# Substitutions in an antibody Fv modelled against a SnoaL-like polyketide cyclase

The starting design was an antibody Fv set against helices, a loop and a strand of a SnoaL-like polyketide cyclase from Pseudomonadota. All structures and binding effects described here, however plausible, were computed rather than measured.

Target: MSNATLDANKALVLAHYDAVTNRLDPDAIRAQLASDFFDHAAGKRMSAEEVIAHATALHETFADLSAVAECLVAERDIVAGRFVWRGRHRSPWRGIAPTGRHVEFRGMTFWRIHDGKISERWAEIDFVDLERQLKD

Starting design: VH: EVQLQQFGAELVKPGASVKISCKASGYKSSLFNVDWVKQSHGKSLEWIGDIRALFGKIVYNQKFKGKATLTVDKSSSTAYMELRSLTSEDTAIYYCARYPALGIGHWGQGTSVTVSS VL: DIVMTQSPSSLSVSAGEKVTMSCKSSQSLYRSNYLRLLLAWYQQKPGQPPKLLISGASIRASGVPDRFTGSGSGTDFTLTISSVQAEDLAVYYCQNSYFNLITFGAGTKLELK

Predicted complex (target, then binder):
Amino acid sequence: MSNATLDANKALVLAHYDAVTNRLDPDAIRAQLASDFFDHAAGKRMSAEEVIAHATALHETFADLSAVAECLVAERDIVAGRFVWRGRHRSPWRGIAPTGRHVEFRGMTFWRIHDGKISERWAEIDFVDLERQLKD
Amino acid sequence: EVQLQQFGAELVKPGASVKISCKASGYKSSLFNVDWVKQSHGKSLEWIGDIRALFGKIVYNQKFKGKATLTVDKSSSTAYMELRSLTSEDTAIYYCARYPALGIGHWGQGTSVTVSS
Amino acid sequence: DIVMTQSPSSLSVSAGEKVTMSCKSSQSLYRSNYLRLLLAWYQQKPGQPPKLLISGASIRASGVPDRFTGSGSGTDFTLTISSVQAEDLAVYYCQNSYFNLITFGAGTKLELK
Repeated sequence: MSNATLDANKALVLAHYDAVTNRLDPDAIRAQLASDFFDHAAGKRMSAEEVIAHATALHETFADLSAVAECLVAERDIVAGRFVWRGRHRSPWRGIAPTGRHVEFRGMTFWRIHDGKISERWAEIDFVDLERQLKD
Repeated sequence: EVQLQQFGAELVKPGASVKISCKASGYKSSLFNVDWVKQSHGKSLEWIGDIRALFGKIVYNQKFKGKATLTVDKSSSTAYMELRSLTSEDTAIYYCARYPALGIGHWGQGTSVTVSS
Repeated sequence: DIVMTQSPSSLSVSAGEKVTMSCKSSQSLYRSNYLRLLLAWYQQKPGQPPKLLISGASIRASGVPDRFTGSGSGTDFTLTISSVQAEDLAVYYCQNSYFNLITFGAGTKLELK
């Protein structure tokens, strides 16, 4: 895998985070995902429309939602990163009524890239820490 | 295809305000995101800020806070930028643009604003 | 705040020549391979809005000819035109999108002799 390909794969993942969390851009999301995209964190295939619905719900739940890469690496067809999300809790989330609190939480994600599209996702996101912030 | 339509010219007096428009077409969804960029004659591009139509989130370049106000009318798919307290330093071409993926891929034709007594 | 420094401010060349122009970012706190993914190049012909040429430091936008090549790492980036054509007369801008804050360089003007 050439360095140019690894850079393109990392750029695709950054663009996807921008489309999902920073700007909420459904057309970009549709362009970025493979037709057979599989989200291992959800345990299923997800269509671009299902990803858009999830992104929309995140923006409804957290005002001023953003995500920033803290570390991003690539090897072969895999991109891995540590991301930090920020927002303000304004709608119910996992049974927790809106708190108005500002939150900051992190996750580790892995992505497989096939033919310039995102084909698979793995994620471990610290939702325990998020829940703690919302309950405290 | 996404297209951004701007009108070509505004002539305004110092101290006044101007509101310029950017009409978007070709979007597959009702969501609409717009960046604004200033270009003075013979000078570089300056990013003013962006507005995200779904939730009205606005990010400004600090230089333009208090000078520019960004709004959107979702029903007409039109973004607006109001510039207030105009001076000769505000004389420029103002572009609306769309930022799809780590770069601004679609640009309007620009609106020329001339501030003259 | 990130400052994008472009050099030279202008170039005057003959058709068919190779040109190289530079863009340097003031940002020193970020990993070099990550930082380059936030860099774009634009071409602006007289009387026209800017047009995206390169994203991710080296990824040509759709319809951009192969003679345009972006490269670089760390804070130092270049745009190369391998054989300049008359239609390449323009000002070229680099742009960084660090944390969704967009900063442009001052531009490099390309002229034909």

Numbering is sequential along each chain and follows no antibody scheme. The heavy chain surrounded the target's Arg23–Asp25 loop: heavy-chain Asp35 and Asp50 formed salt bridges with target Arg23, and heavy-chain Arg98 paired with target Asp25. Light-chain Tyr34 and Leu37 joined heavy-chain Leu102 around target Leu14, on the first helix.

## Step 1: heavy-chain Lys28→Thr

Lys28, in CDR-H1, only grazed target Asp27 and Arg30. With threonine the design ranked about the same, and the substitution was not kept. Thr28 hydrogen-bonded to both residues, while light-chain Phe99 lost contact with target Val68, possibly offsetting the gain.

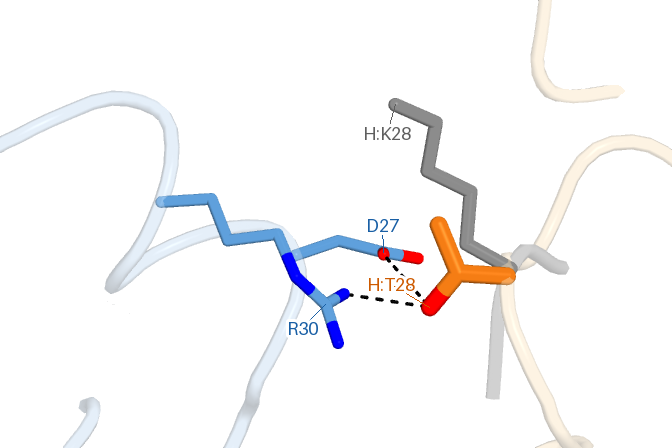
Heavy-chain Lys28→Thr beside target Asp27 and Arg30, with the old side chain gray, the new one orange and target residues blue. Throughout, dashed lines are the polar contacts of just the one model drawn; the discussion ignores those that don't recur across predictions.

## Step 2: light-chain Leu38→Tyr

Leu38, in CDR-L1, had no consistent contact with the target. The tyrosine variant was predicted to bind far worse. It could not be placed reliably on the target, perhaps because the larger ring disturbed the packing that supports the binding loops.

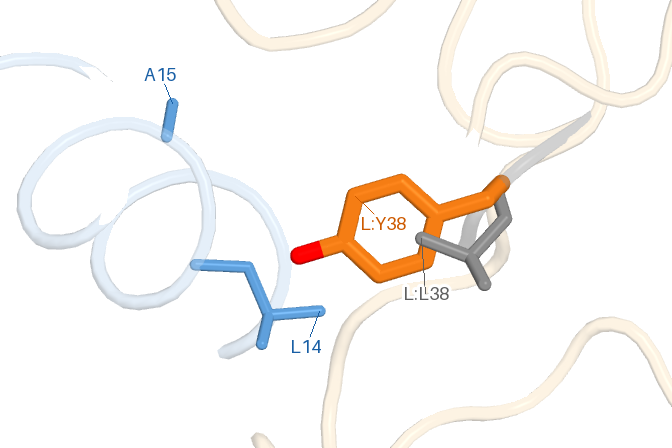
Light-chain Leu38→Tyr, superimposed on the earlier pose, near target Leu14 and Ala15.

## Step 3: light-chain Arg31→Phe

Arg31, also in CDR-L1, made no lasting target contact. Phenylalanine came out behind in the prediction. Its ring lay against target Glu70, and the heavy-chain Lys28 backbone gained a hydrogen bond to target Asp27. A nonpolar ring may suit the acidic neighbourhood of Glu70 less well than arginine.

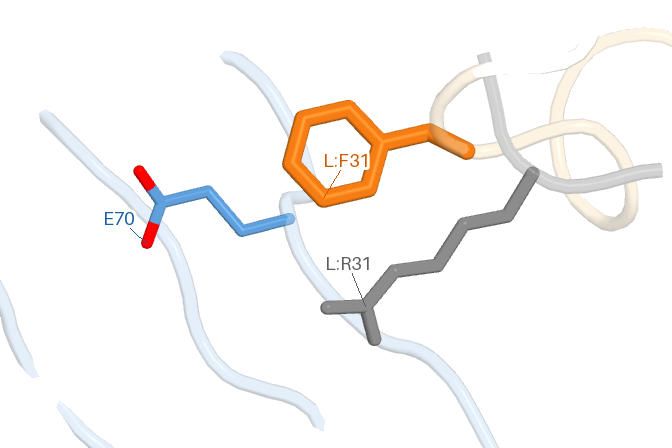
Light-chain Arg31→Phe near target Glu70, with the old binder superimposed on the new pose.

## Step 4: heavy-chain Asn33→Gly

Asn33, in CDR-H1, hydrogen-bonded to the backbone of target Leu24. Glycine ranked lower and gave no dependable binding geometry. Removing the amide probably cost an anchor on the target loop and may have loosened CDR-H1.

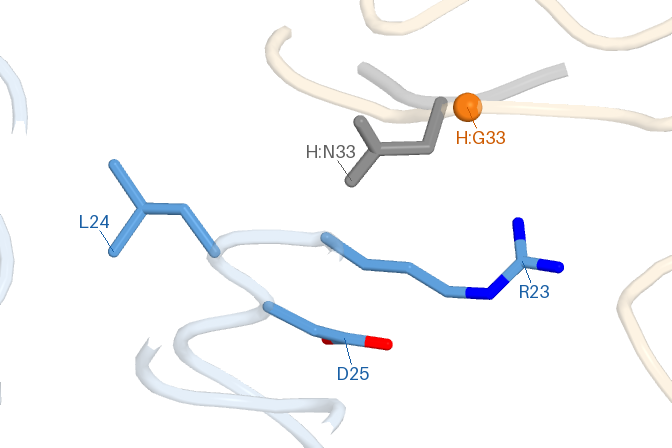
Heavy-chain Asn33→Gly beside target Arg23, Leu24 and Asp25.

## Step 5: heavy-chain Asp35→Phe

Asp35, in CDR-H1, formed a salt bridge with target Arg23. With phenylalanine, the modelled interface deteriorated sharply, leaving the Fv's placement uncertain. A bulky, uncharged ring probably spoiled the acidic site that received the arginine.

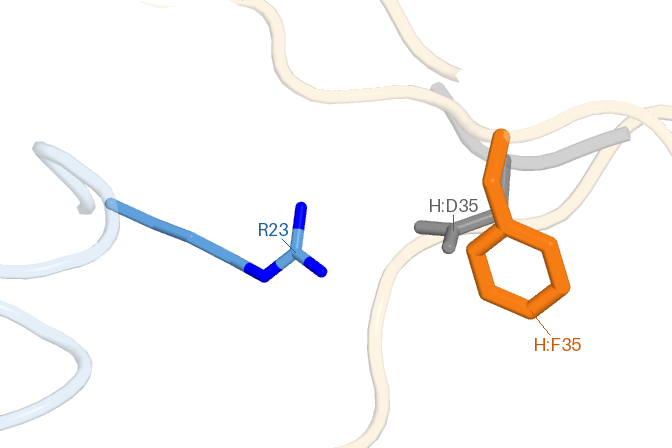
Heavy-chain Asp35→Phe beside target Arg23.

## Step 6: heavy-chain Asn33→Val + light-chain Leu37→Phe

Heavy-chain Asn33 bonded to the target Leu24 backbone, and light-chain Leu37, in CDR-L1, rested on target Asp7, Lys10 and Leu14. The pair ranked far lower, with no well-defined complex. Valine lacks a hydrogen-bonding side chain and phenylalanine may have crowded the helix, but their effects could not be separated.

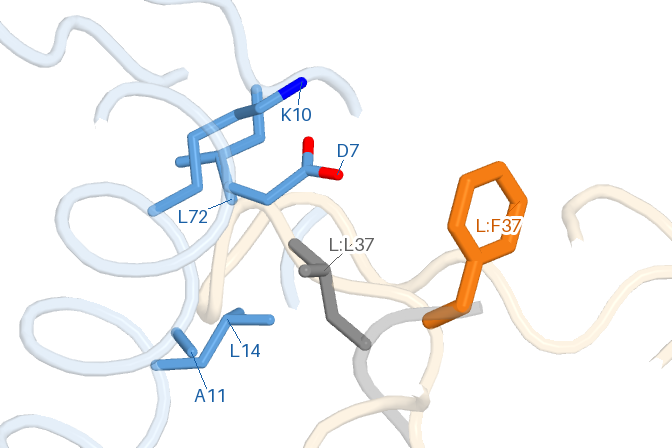
Light-chain Leu37→Phe, superimposed on the earlier pose, near target Asp7, Lys10 and Leu14.

## Step 7: heavy-chain Phe55→Leu

Phe55, in CDR-H2, lay against target Leu24, His59 and Glu60. The leucine variant was predicted to bind far better and replaced the starting sequence as the working design. Leu55 contacted target Arg23, Leu24 and His59, and heavy-chain Leu54 reached target Pro26, although heavy-chain Asn33 lost its hydrogen bond. The smaller hydrophobic side chain probably let CDR-H2 fit the target loop more closely.

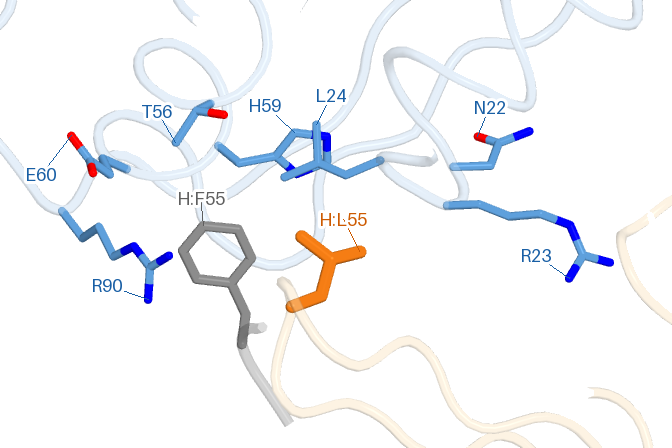
Heavy-chain Phe55→Leu among target Arg23, Leu24, His59 and Glu60.

## Step 8: light-chain Tyr30→Arg + Ile59→Val

Tyr30, in CDR-L1, had no regular target partner, while Ile59, in CDR-L2, touched target Ala8. Together the substitutions came out ahead in the prediction, and both entered the working design.

Arg30 likewise found no partner, and Val59 met target Asp7 and Ala8. Hydrogen bonds appeared from heavy-chain Asn33 to the target Arg23 backbone, light-chain Asn33 to the target Leu72 backbone, and light-chain Ser58 to target Asp7. A salt bridge between heavy-chain Arg98 and target Asp27 was lost. Valine may have allowed a closer approach to the helix, but neither substitution was tested alone.

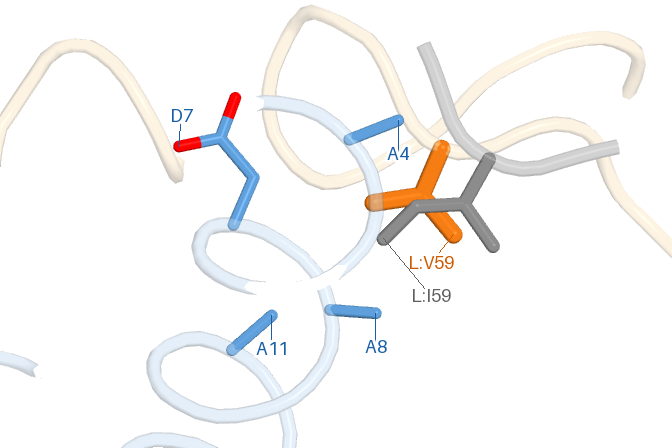
Light-chain Ile59→Val beside target Ala4, Asp7, Ala8 and Ala11.

## Step 9: light-chain Asn33→Asp

This CDR-L1 asparagine hydrogen-bonded to the target Leu72 backbone. Aspartate left the ranking essentially unchanged and was not adopted. It lost that bond and only brushed target Lys10, while a new hydrogen bond from the heavy-chain Lys28 backbone to target Asp27 may have compensated.

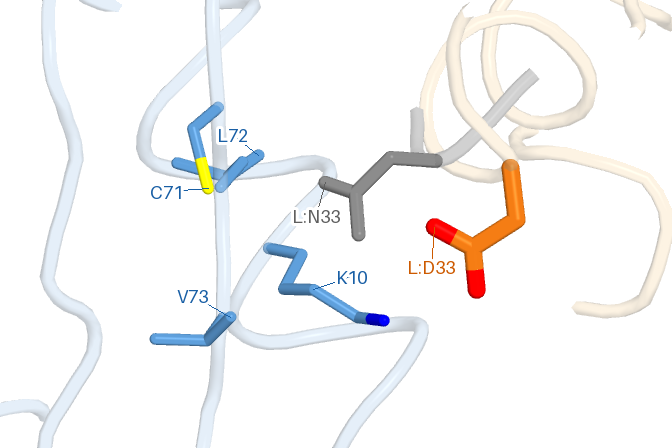
Light-chain Asn33→Asp near target Lys10, Cys71, Leu72 and Val73.

## Step 10: light-chain Gly56→Leu

Gly56, in CDR-L2, made marginal contact with target Asp7 and Ala11. Leucine fell far behind in the prediction. It pressed on target Ala11 and the Fv shifted, separating light-chain Asn33 from target Leu72, and light-chain Tyr34 from target Leu14 and Leu72. There was apparently too little room for a large side chain.

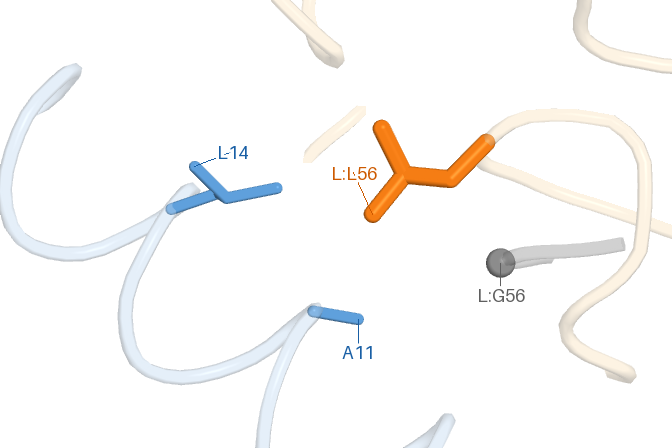
Light-chain Gly56→Leu beside target Ala11 and Leu14.

## Step 11: heavy-chain Ala101→Phe + light-chain Tyr34→Phe

Heavy-chain Ala101, in CDR-H3, skimmed target Ala15. Light-chain Tyr34, in CDR-L1, contacted target Leu14, Ala69 and Leu72 and hydrogen-bonded to the Ala69 backbone. Predicted binding was about equal, and neither substitution was retained. Phe101 reached target Leu12 and Gln32, while Phe34 lost the hydrogen bond but added target Glu70 and Cys71 to its contacts. Gains and losses may have cancelled.

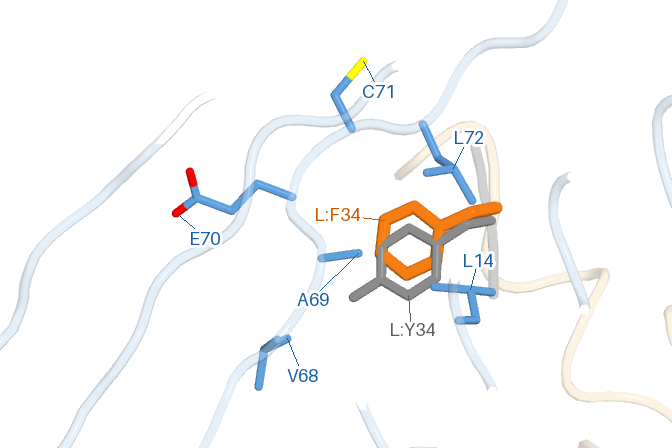
Light-chain Tyr34→Phe against target Leu14 and the Val68–Leu72 stretch.

## Step 12: heavy-chain Leu54→Arg

Leu54, in CDR-H2, rested on target Leu24 and Pro26. Arginine ranked roughly level and was set aside. It kept both contacts, probably through its aliphatic stem. New hydrogen bonds from the heavy-chain Lys28 backbone to target Asp27 and from heavy-chain Ser29 to target Arg30 brought no evident benefit.

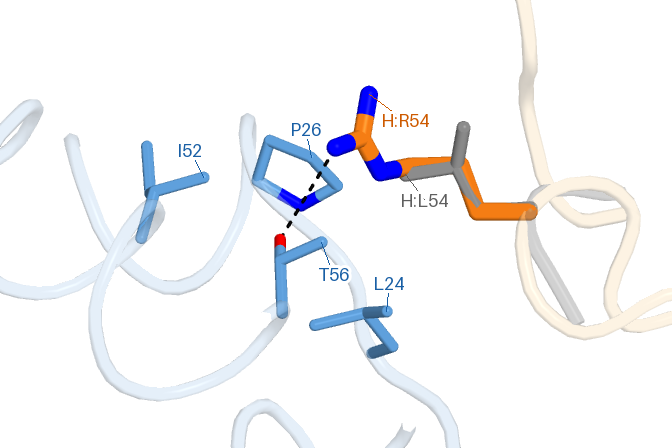
Heavy-chain Leu54→Arg near target Leu24, Pro26, Ile52 and Thr56.

## Step 13: heavy-chain Leu55→Thr

Leu55 sat against target Arg23, Leu24 and His59. The modelled interface deteriorated greatly with threonine, which kept only the His59 contact. A short, polar side chain probably could not fill the space between the target's loop and helix.

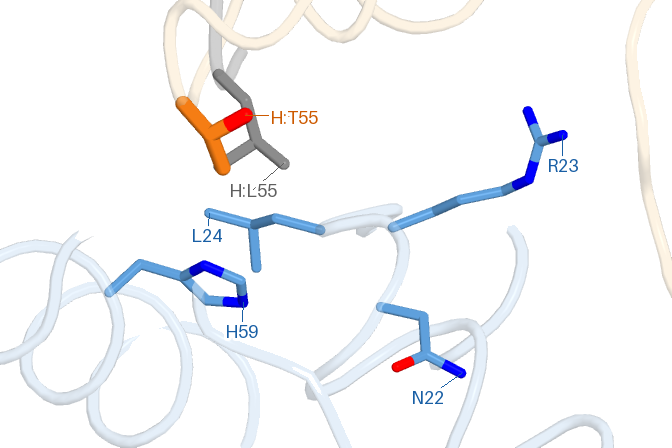
Heavy-chain Leu55→Thr among target Asn22, Arg23, Leu24 and His59.

## Step 14: heavy-chain Asn33→Tyr

In the working design, Asn33 hydrogen-bonded to the target Arg23 backbone. Tyrosine was predicted to bind worse. It contacted target Arg23 and Asp25, heavy-chain Phe32 met target Pro26, and heavy-chain Arg98 paired with target Asp27. However, the hydrogen bond disappeared, as did the salt bridge from heavy-chain Asp50 to target Arg23, suggesting that the ring disturbed the arginine's seating.

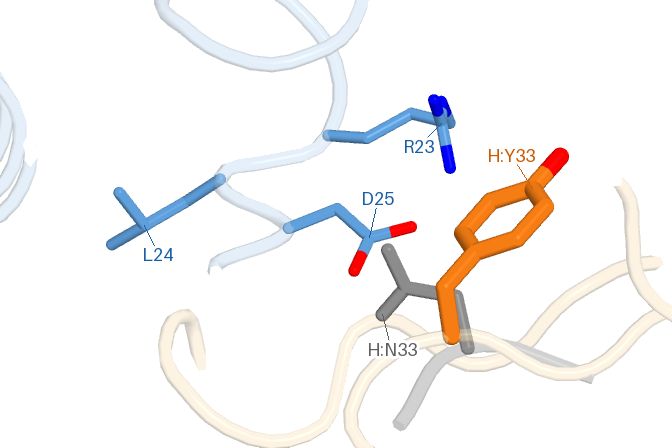
Heavy-chain Asn33→Tyr beside target Arg23, Leu24 and Asp25.

## Step 15: heavy-chain Asp35→Glu

Asp35 by now had only slight contact with target Arg23. Glutamate made no appreciable difference to the ranking and was not carried forward. Its longer side chain restored the salt bridge, which perhaps added little because heavy-chain Asp50 already supplied one.

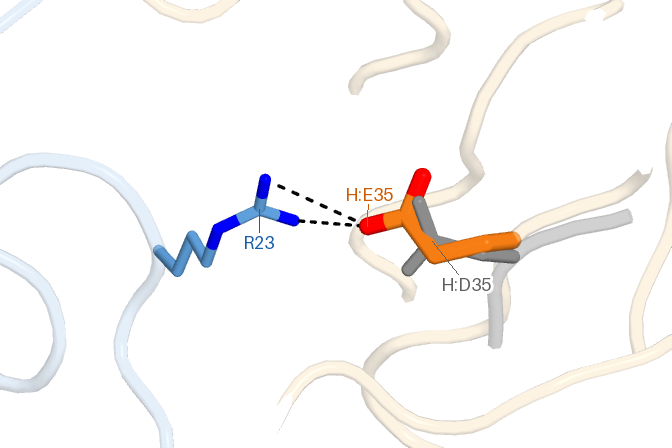
Heavy-chain Asp35→Glu beside target Arg23.

## Step 16: heavy-chain Leu102→Phe

Leu102, in CDR-H3, covered target Ala11 and Leu14. Phenylalanine came out about even in the prediction, so leucine stayed. The ring lay further along the helix, on target Leu14, Ala15 and Asp18, and heavy-chain Arg98 gained a salt bridge to target Asp27. One patch of packing seems to have replaced a comparable one.

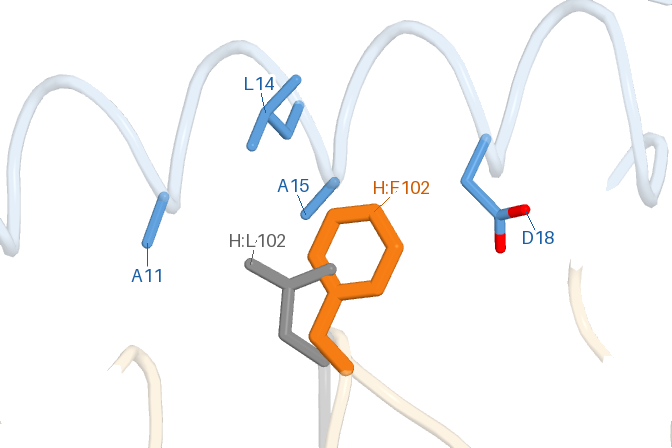
Heavy-chain Leu102→Phe against target Ala11, Leu14, Ala15 and Asp18.

## Step 17: heavy-chain Lys28→Thr

Lys28 now lay against target Arg30, bringing two positive charges together. Threonine ranked higher and joined the working design. It hydrogen-bonded to target Asp27 and Arg30, with further packing and a backbone hydrogen bond to Asp27. Replacing repulsion with polar pairing probably helped. In step 1 the lysine had scarcely reached Arg30, which may explain the different result.

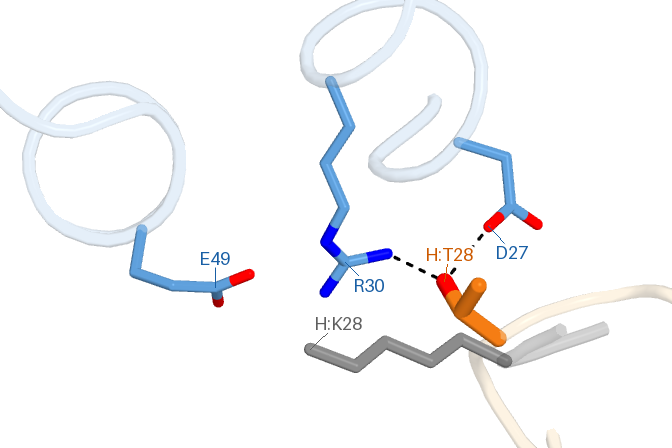
Heavy-chain Lys28→Thr near target Asp27, Arg30 and Glu49.

## Heavy-chain Lys28→Thr + Phe55→Leu with light-chain Tyr30→Arg + Ile59→Val

The best design overall carried these four substitutions. It ranked far higher than the start, and its interface was predicted with confidence.

Final design: VH: EVQLQQFGAELVKPGASVKISCKASGYTSSLFNVDWVKQSHGKSLEWIGDIRALLGKIVYNQKFKGKATLTVDKSSSTAYMELRSLTSEDTAIYYCARYPALGIGHWGQGTSVTVSS VL: DIVMTQSPSSLSVSAGEKVTMSCKSSQSLRRSNYLRLLLAWYQQKPGQPPKLLISGASVRASGVPDRFTGSGSGTDFTLTISSVQAEDLAVYYCQNSYFNLITFGAGTKLELK

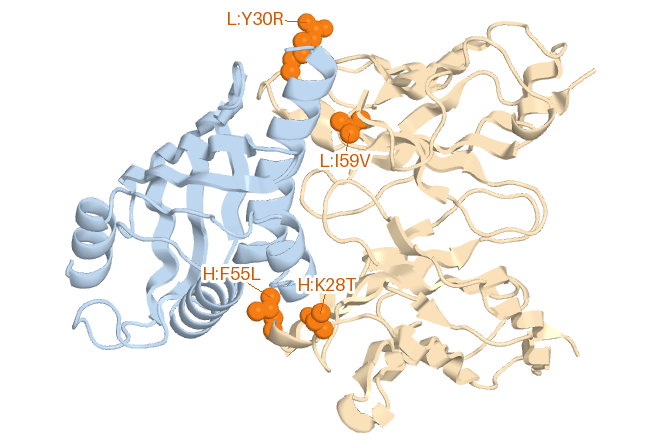
The final complex, with the target pale blue, the binder pale orange and side chains differing from the start as orange spheres.

Around target Arg23–Asp25, the predictions favored complementary charges at heavy-chain Asp50 and Arg98, supported by contacts from heavy-chain Arg52 and Tyr99. On the same chain they favored either acidic residue at 35, asparagine at 33, and leucine over phenylalanine or threonine at 55. Threonine at heavy-chain 28 suited target Asp27 and Arg30, although its advantage emerged only with the other substitutions present.

Around target Leu14, the predicted interface rested on hydrophobic side chains at heavy-chain 102 and light-chain 34 and 37. It favored glycine at light-chain 56, and light-chain Arg30 and Val59 as a pair. The changes to avoid in these models were added bulk at light-chain 38 or 56, aromatic rings at light-chain 31 or heavy-chain 33 or 35, and removal of the heavy-chain Asn33 side chain.